# Nanobody mutations against a Verrucomicrobium type III secretion system chaperone

Target, the type III secretion system chaperone: MTDSLSETVDAVCEEVGLSRPAPDGAGNFAFEVDGVPLRLSRIQDGKIVFAGIIGLADDLAQIRRQPLGVLLSDCLVLSGARFSKLATAESLCFEPGTRELFLWRRFDGELRSVSDGLAAIESLLNETSFWRQWLGAN

Starting nanobody, numbered sequentially along the chain: QVQLVESGGGLVRTGGSLRLSCAASGSFLSNRSVKWYRQAPGLQREWIATIYVGAPDNYASSVEGRFTGSRENEETVYLYLNNLEPEDTAVYYCEVYTYLRRRSYWGQGTQVTVSS

A model of the two together, with the target as the first chain:
């Protein structure tokens, strides 16, 4: 009936008072929490992926008045410094097709509970919001 | 439910130092920014610092150079108050925002009193 991806989406929407978004043809979801765009999906081998969108990299570079290459280099340096301090599994990524900067986390199987899903989403929101604020996106 | 507990306040002479603590159970604080505020008698609560994880901390101009944040373990965020002045007398609070609940959690506050 439902899988842990759908159950997590339901729980998040209930928690924040959103109408449940319709999944796409592959059962993937896109929606916003507190202005942060999220994408909750399955990749090719069925593994669950949660992503938080920081922003368009070109826009962020312009806000910061720096070349895109410098923005991305600074992000990698900060990401490396934060990696040794953080207890989360999110990775900072740049998508060349959409030119989005985002955080994502992969799960190797179904989430064990809705509670684990909610905790993972809260962590993702916290980290994505840090990057958005740090880079001047909001 | 999350509970934040501030501690480390007290009475200190002008020029003295204190270390404030903001603690929560488990690893709640280990990946979260923590904001510090203070409220002097008869005044509004004032933001004074944001203590990030793995990034340079941010301070209000009134305390920059005198106050320093630190993360020395997973349960506690510290604020070192140096070169204290009577104007620093206030109740100091820590605050954490949670995104799913869209709610700030505050501690009970810790009193700092700076005497001449």

All structures and binding effects here were computed rather than measured, and they may be mistaken.

## G54Y

With G54Y in place, the target was predicted to be engaged far worse than by the baseline, the starting nanobody. G54 in CDR2 had only grazed target L78, A81, R82 and K85. The variant could not be placed reliably, perhaps because the ring did not fit the loops as they were then arranged.

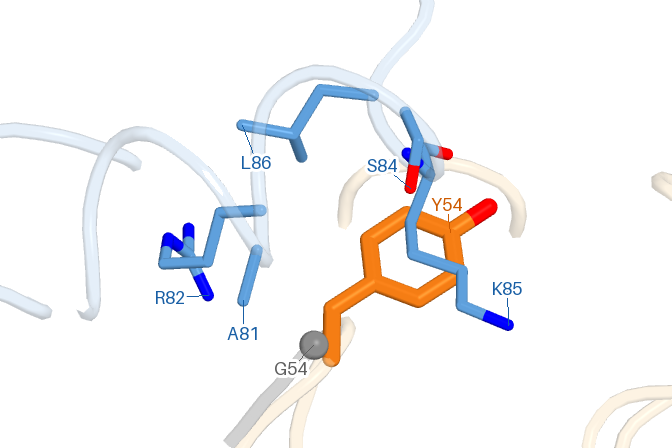
G54Y overlaid on the baseline pose near target R82, K85 and L86, with the old side chain gray, the new one orange and target residues blue. Each close-up shows one of several predicted models, with close polar atoms joined by dashes; only those that persist from model to model count as bonds in the text.

## R32V/Y52W

R32V/Y52W likely made the nanobody a far looser binder than the baseline. R32 in CDR1 had formed a salt bridge with target E122, and Y52 in CDR2 had rested against target F130. Valine cannot pair with an acid and tryptophan needs more room, but with no dependable pose neither could be singled out.

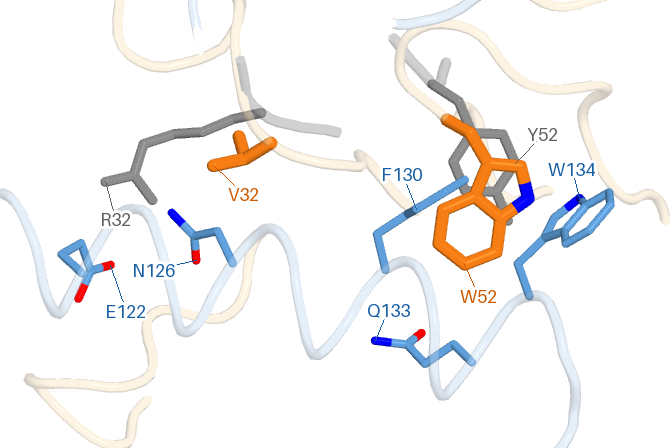
R32V/Y52W with target E122, N126 and F130.

## Y99M

For Y99M, predicted binding got much worse. Y99 in CDR3 had lain against target L125, N126 and S129, with its backbone hydrogen-bonded to E122. Methionine kept L125 but otherwise turned to target D34 and V36, while binder N31 lost its hold on L86 and A87. A nonpolar side chain probably suited this largely polar patch poorly.

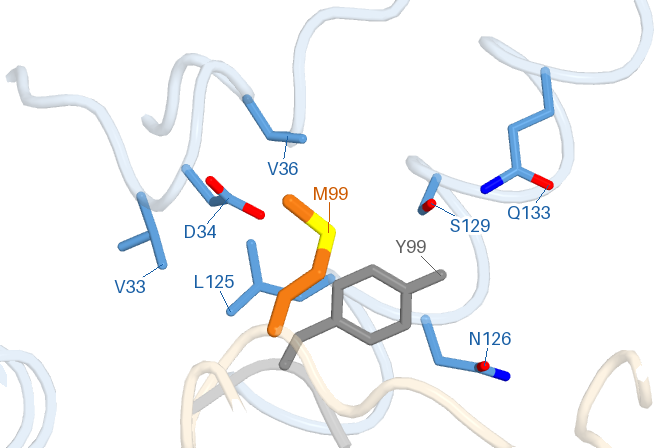
Y99M with target D34, V36, L125 and N126.

## T98I

The T98I variant was expected to bind more tightly than the baseline, and it replaced it. Both residues at this CDR3 position merely brushed target E122, so direct contact did not explain the gain. Isoleucine may have adjusted the loop: binder Y99 gained contact with target D34 and a hydrogen bond to S129, and binder L100 shifted toward V12.

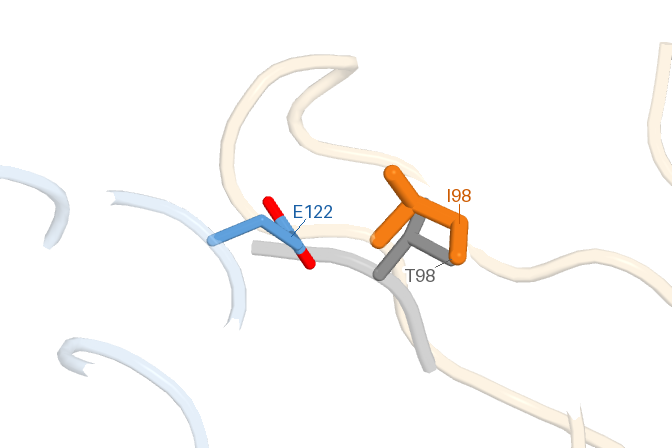
T98I with target E122.

## S30N/Y97F

With S30N/Y97F in place, modelled engagement was worse than the baseline's. Position 30 in CDR1 stayed peripheral, skimming target A87 instead of K85. In CDR3, phenylalanine lacked the hydroxyl through which Y97 had hydrogen-bonded to target D34. That loss was a plausible cause, although this step did not isolate it.

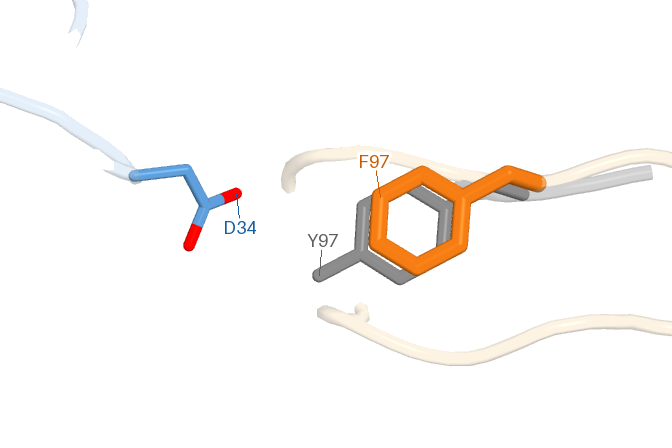
Y97F with target D34.

## N31Y/A55G

N31Y/A55G likely made the nanobody a tighter binder, and the pair joined T98I in the baseline. N31 in CDR1 had contacted target A87 and T88, whereas tyrosine lay against the helix at E122 and S123. In CDR2, A55 had touched target F130 and W134; glycine instead made a backbone hydrogen bond to R82, a partner that binder V53 gave up. The new ring, the freer backbone or both could have helped.

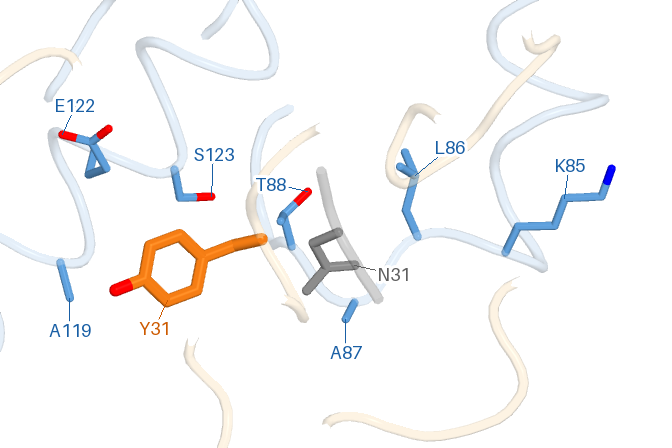
N31Y with target A87, T88, E122 and S123.

## Y52G/G55Q/N58S

For Y52G/G55Q/N58S, all in CDR2, computed binding fell sharply, and no credible pose emerged. Y52 had contacted target F130 and hydrogen-bonded to Q133, G55 had bonded to R82, and N58 had hardly reached Q133. Removing the ring or crowding position 55 could each have unsettled the loop.

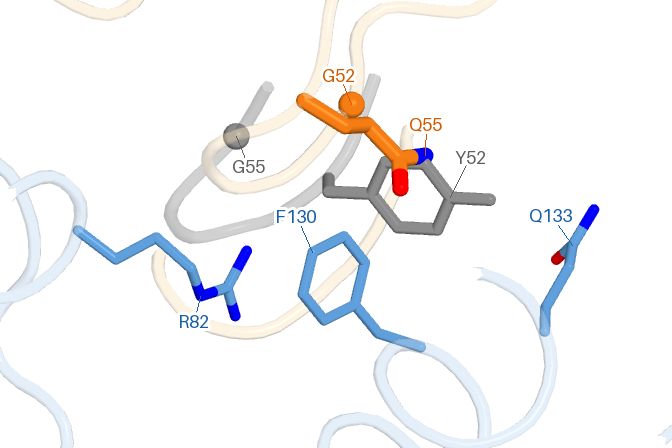
Y52G and G55Q with target R82, F130 and Q133.

## G55K

The G55K variant was expected to bind far less tightly than the baseline, and its position on the target was uncertain. The glycine backbone had hydrogen-bonded to target R82. Lysine brought bulk and a positive charge near that arginine. Since alanine had been accommodated earlier, the position seemed to need a small residue.

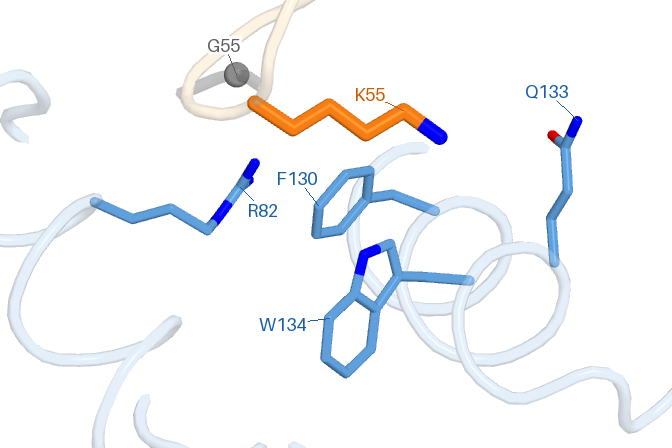
G55K with target R82, F130 and W134.

## S33D

With S33D in place, the target was predicted to be engaged about as well as by the baseline, so the mutation was not kept. Aspartate at this CDR1 position preserved serine's backbone hydrogen bond to target N126 and added another bond to it. It also sat near target E127, and repulsion between the acids may have cancelled the benefit.

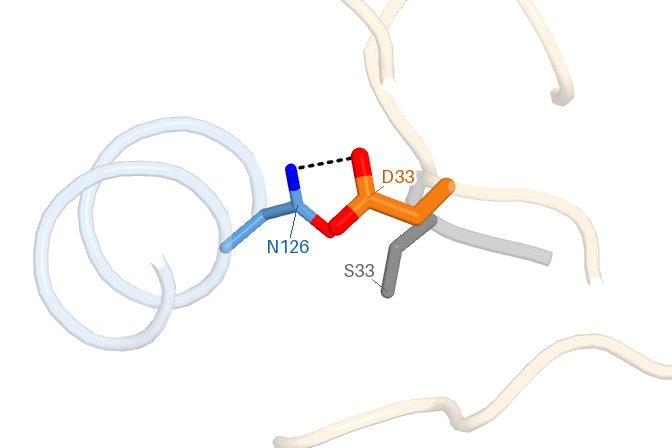
S33D with target N126.

## Y97E/L100Y/R102Y

Y97E/L100Y/R102Y likely made the nanobody a much looser binder, with no trustworthy pose. In CDR3, Y97 had hydrogen-bonded to target D34, L100 had nestled among V12, L118, I121 and L125, and R102 had contacted V16 and D34. Adding an acid and removing a base near D34 could have hurt, as could a ring in leucine's place.

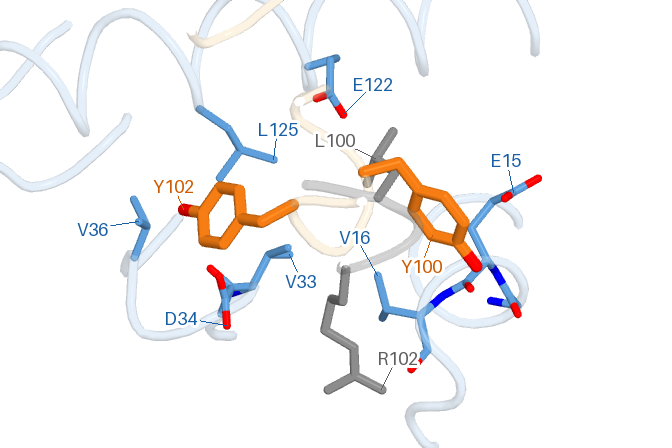
L100Y and R102Y overlaid on the baseline pose near target V16, D34, E122 and L125.

## L100G

For L100G, predicted binding got much worse. Leucine had filled the hydrophobic patch of target V12, L118, I121 and L125 and made a backbone hydrogen bond to E122. Glycine did neither, only grazing V16, and binder S33 lost its bond to target N126. The leucine appeared to anchor CDR3.

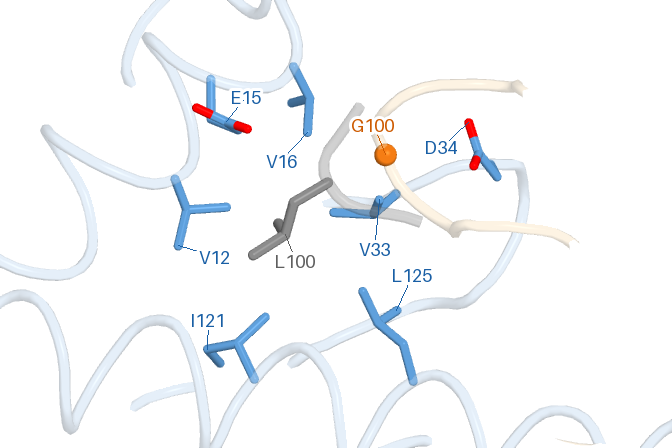
L100G with target V12, V16, I121 and L125.

## Y97T

The Y97T variant was expected to bind less tightly than the baseline. Tyrosine had both rested against target D34 and hydrogen-bonded to it, while threonine made only glancing contact with E122. Threonine also has a hydroxyl, but presumably could not carry it far enough.

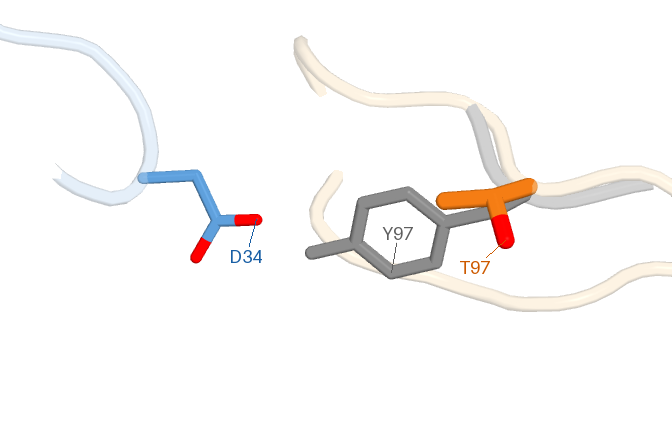
Y97T with target D34.

## R32H/G54Y/Y99R

With R32H/G54Y/Y99R in place, modelled engagement was better than the baseline's, and all three were carried forward. H32 still touched target E122 but lacked arginine's salt bridge. Y54 lay across target R82, K85, L86 and E127, where glycine had made little contact, and hydrogen-bonded to the A87 backbone. R99 kept tyrosine's contact with target L125 and its bonds to E122 and S129, adding a salt bridge to D34 and a hydrogen bond to N126.

No single mutation could be credited. G54Y alone had scored poorly in the starting nanobody, so its fit apparently depended on other changes, possibly the neighboring A55G.

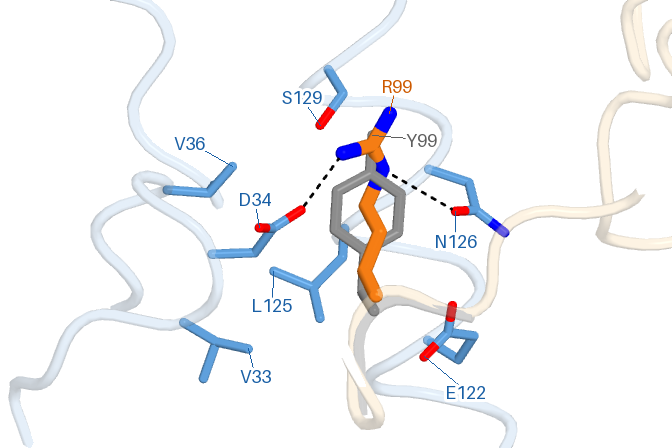
Y99R with target D34, L125, N126 and S129.

## L100N

L100N likely made the nanobody a looser binder than the baseline. Asparagine kept the backbone bond to target E122 and added hydrogen bonds to E122 and the L118 backbone, but gave up leucine's hydrophobic contacts. Polar bonds apparently could not replace burial against this greasy patch.

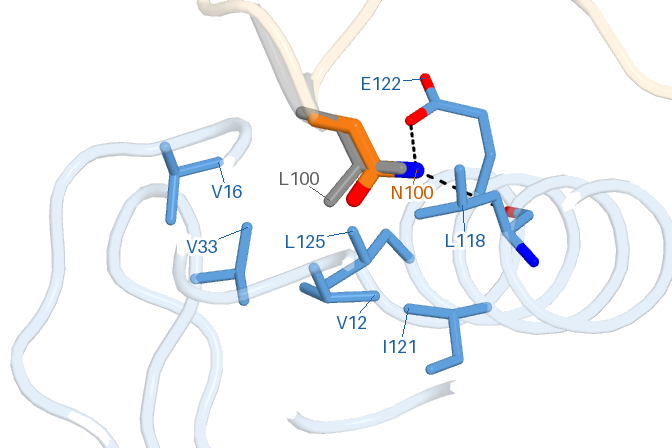
L100N with target V12, L118, I121, E122 and L125.

## Y52D

For Y52D, computed binding dropped steeply. Tyrosine had leaned on target F130, whereas the short, charged aspartate found no lasting partner. Binder Y54 and G55 also lost their hydrogen bonds to target A87 and R82, suggesting that the ring had helped hold CDR2 in position.

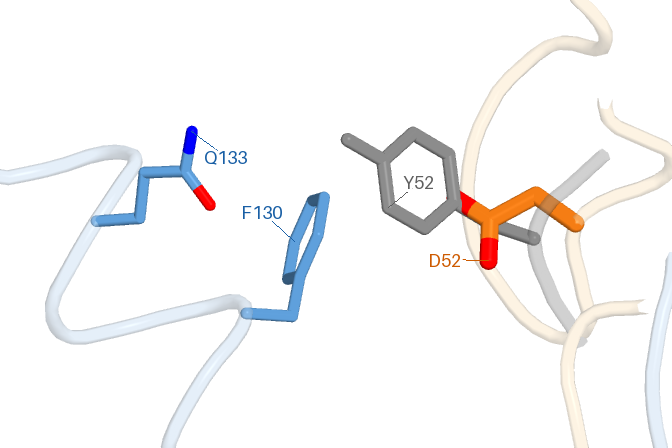
Y52D with target F130 and Q133.

## Y52W/L100K/R102P

The Y52W/L100K/R102P variant was expected to bind far less tightly than the baseline, and it yielded no reliable pose. It enlarged the ring facing target F130, put a charge where L100 had met the hydrophobic patch, and removed R102's salt bridge to target D34 while stiffening CDR3. Any of these could have been responsible.

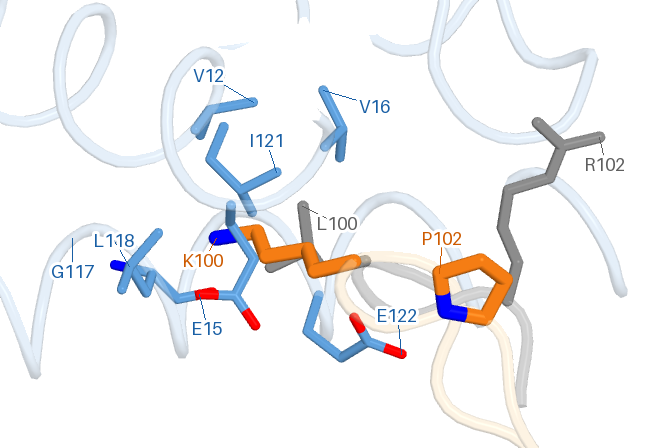
L100K and R102P overlaid on the baseline pose near target V12, V16, L118 and I121.

## Final design and target preferences

The best design carried N31Y/R32H/G54Y/A55G/T98I/Y99R. It had a confidently modelled interface and was predicted to bind far better than the starting nanobody.

Final sequence: QVQLVESGGGLVRTGGSLRLSCAASGSFLSYHSVKWYRQAPGLQREWIATIYVYGPDNYASSVEGRFTGSRENEETVYLYLNNLEPEDTAVYYCEVYIRLRRRSYWGQGTQVTVSS

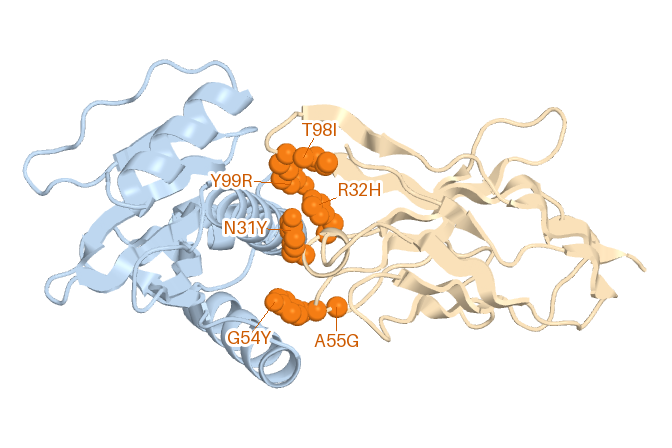
The final complex, with the target pale blue, the binder pale orange and side chains that differ from the start as orange spheres.

In CDR3, the predictions favored leucine at 100 to fill the hydrophobic patch of target V12, L118, I121 and L125. Around it they favored long, polar-tipped side chains: Y97, R99 and R102 converged on target D34, and R101 paired with E15. Isoleucine at 98 helped, apparently indirectly.

In CDR2, they favored tyrosine at 52 against target F130 and a small residue at 55 beside R82. Tyrosine at 54 covered target K85 and L86, but fitted only alongside other mutations. In CDR1, Y31 and H32 lay along the target helix around E122, though neither was tested alone.

The predictions argued against glycine or asparagine at binder position 100, methionine at 99, a shortened side chain at 97, an acid at 52 and lysine at 55. Extra hydrogen bonds brought no predicted gain when they cost hydrophobic contact or placed like charges together.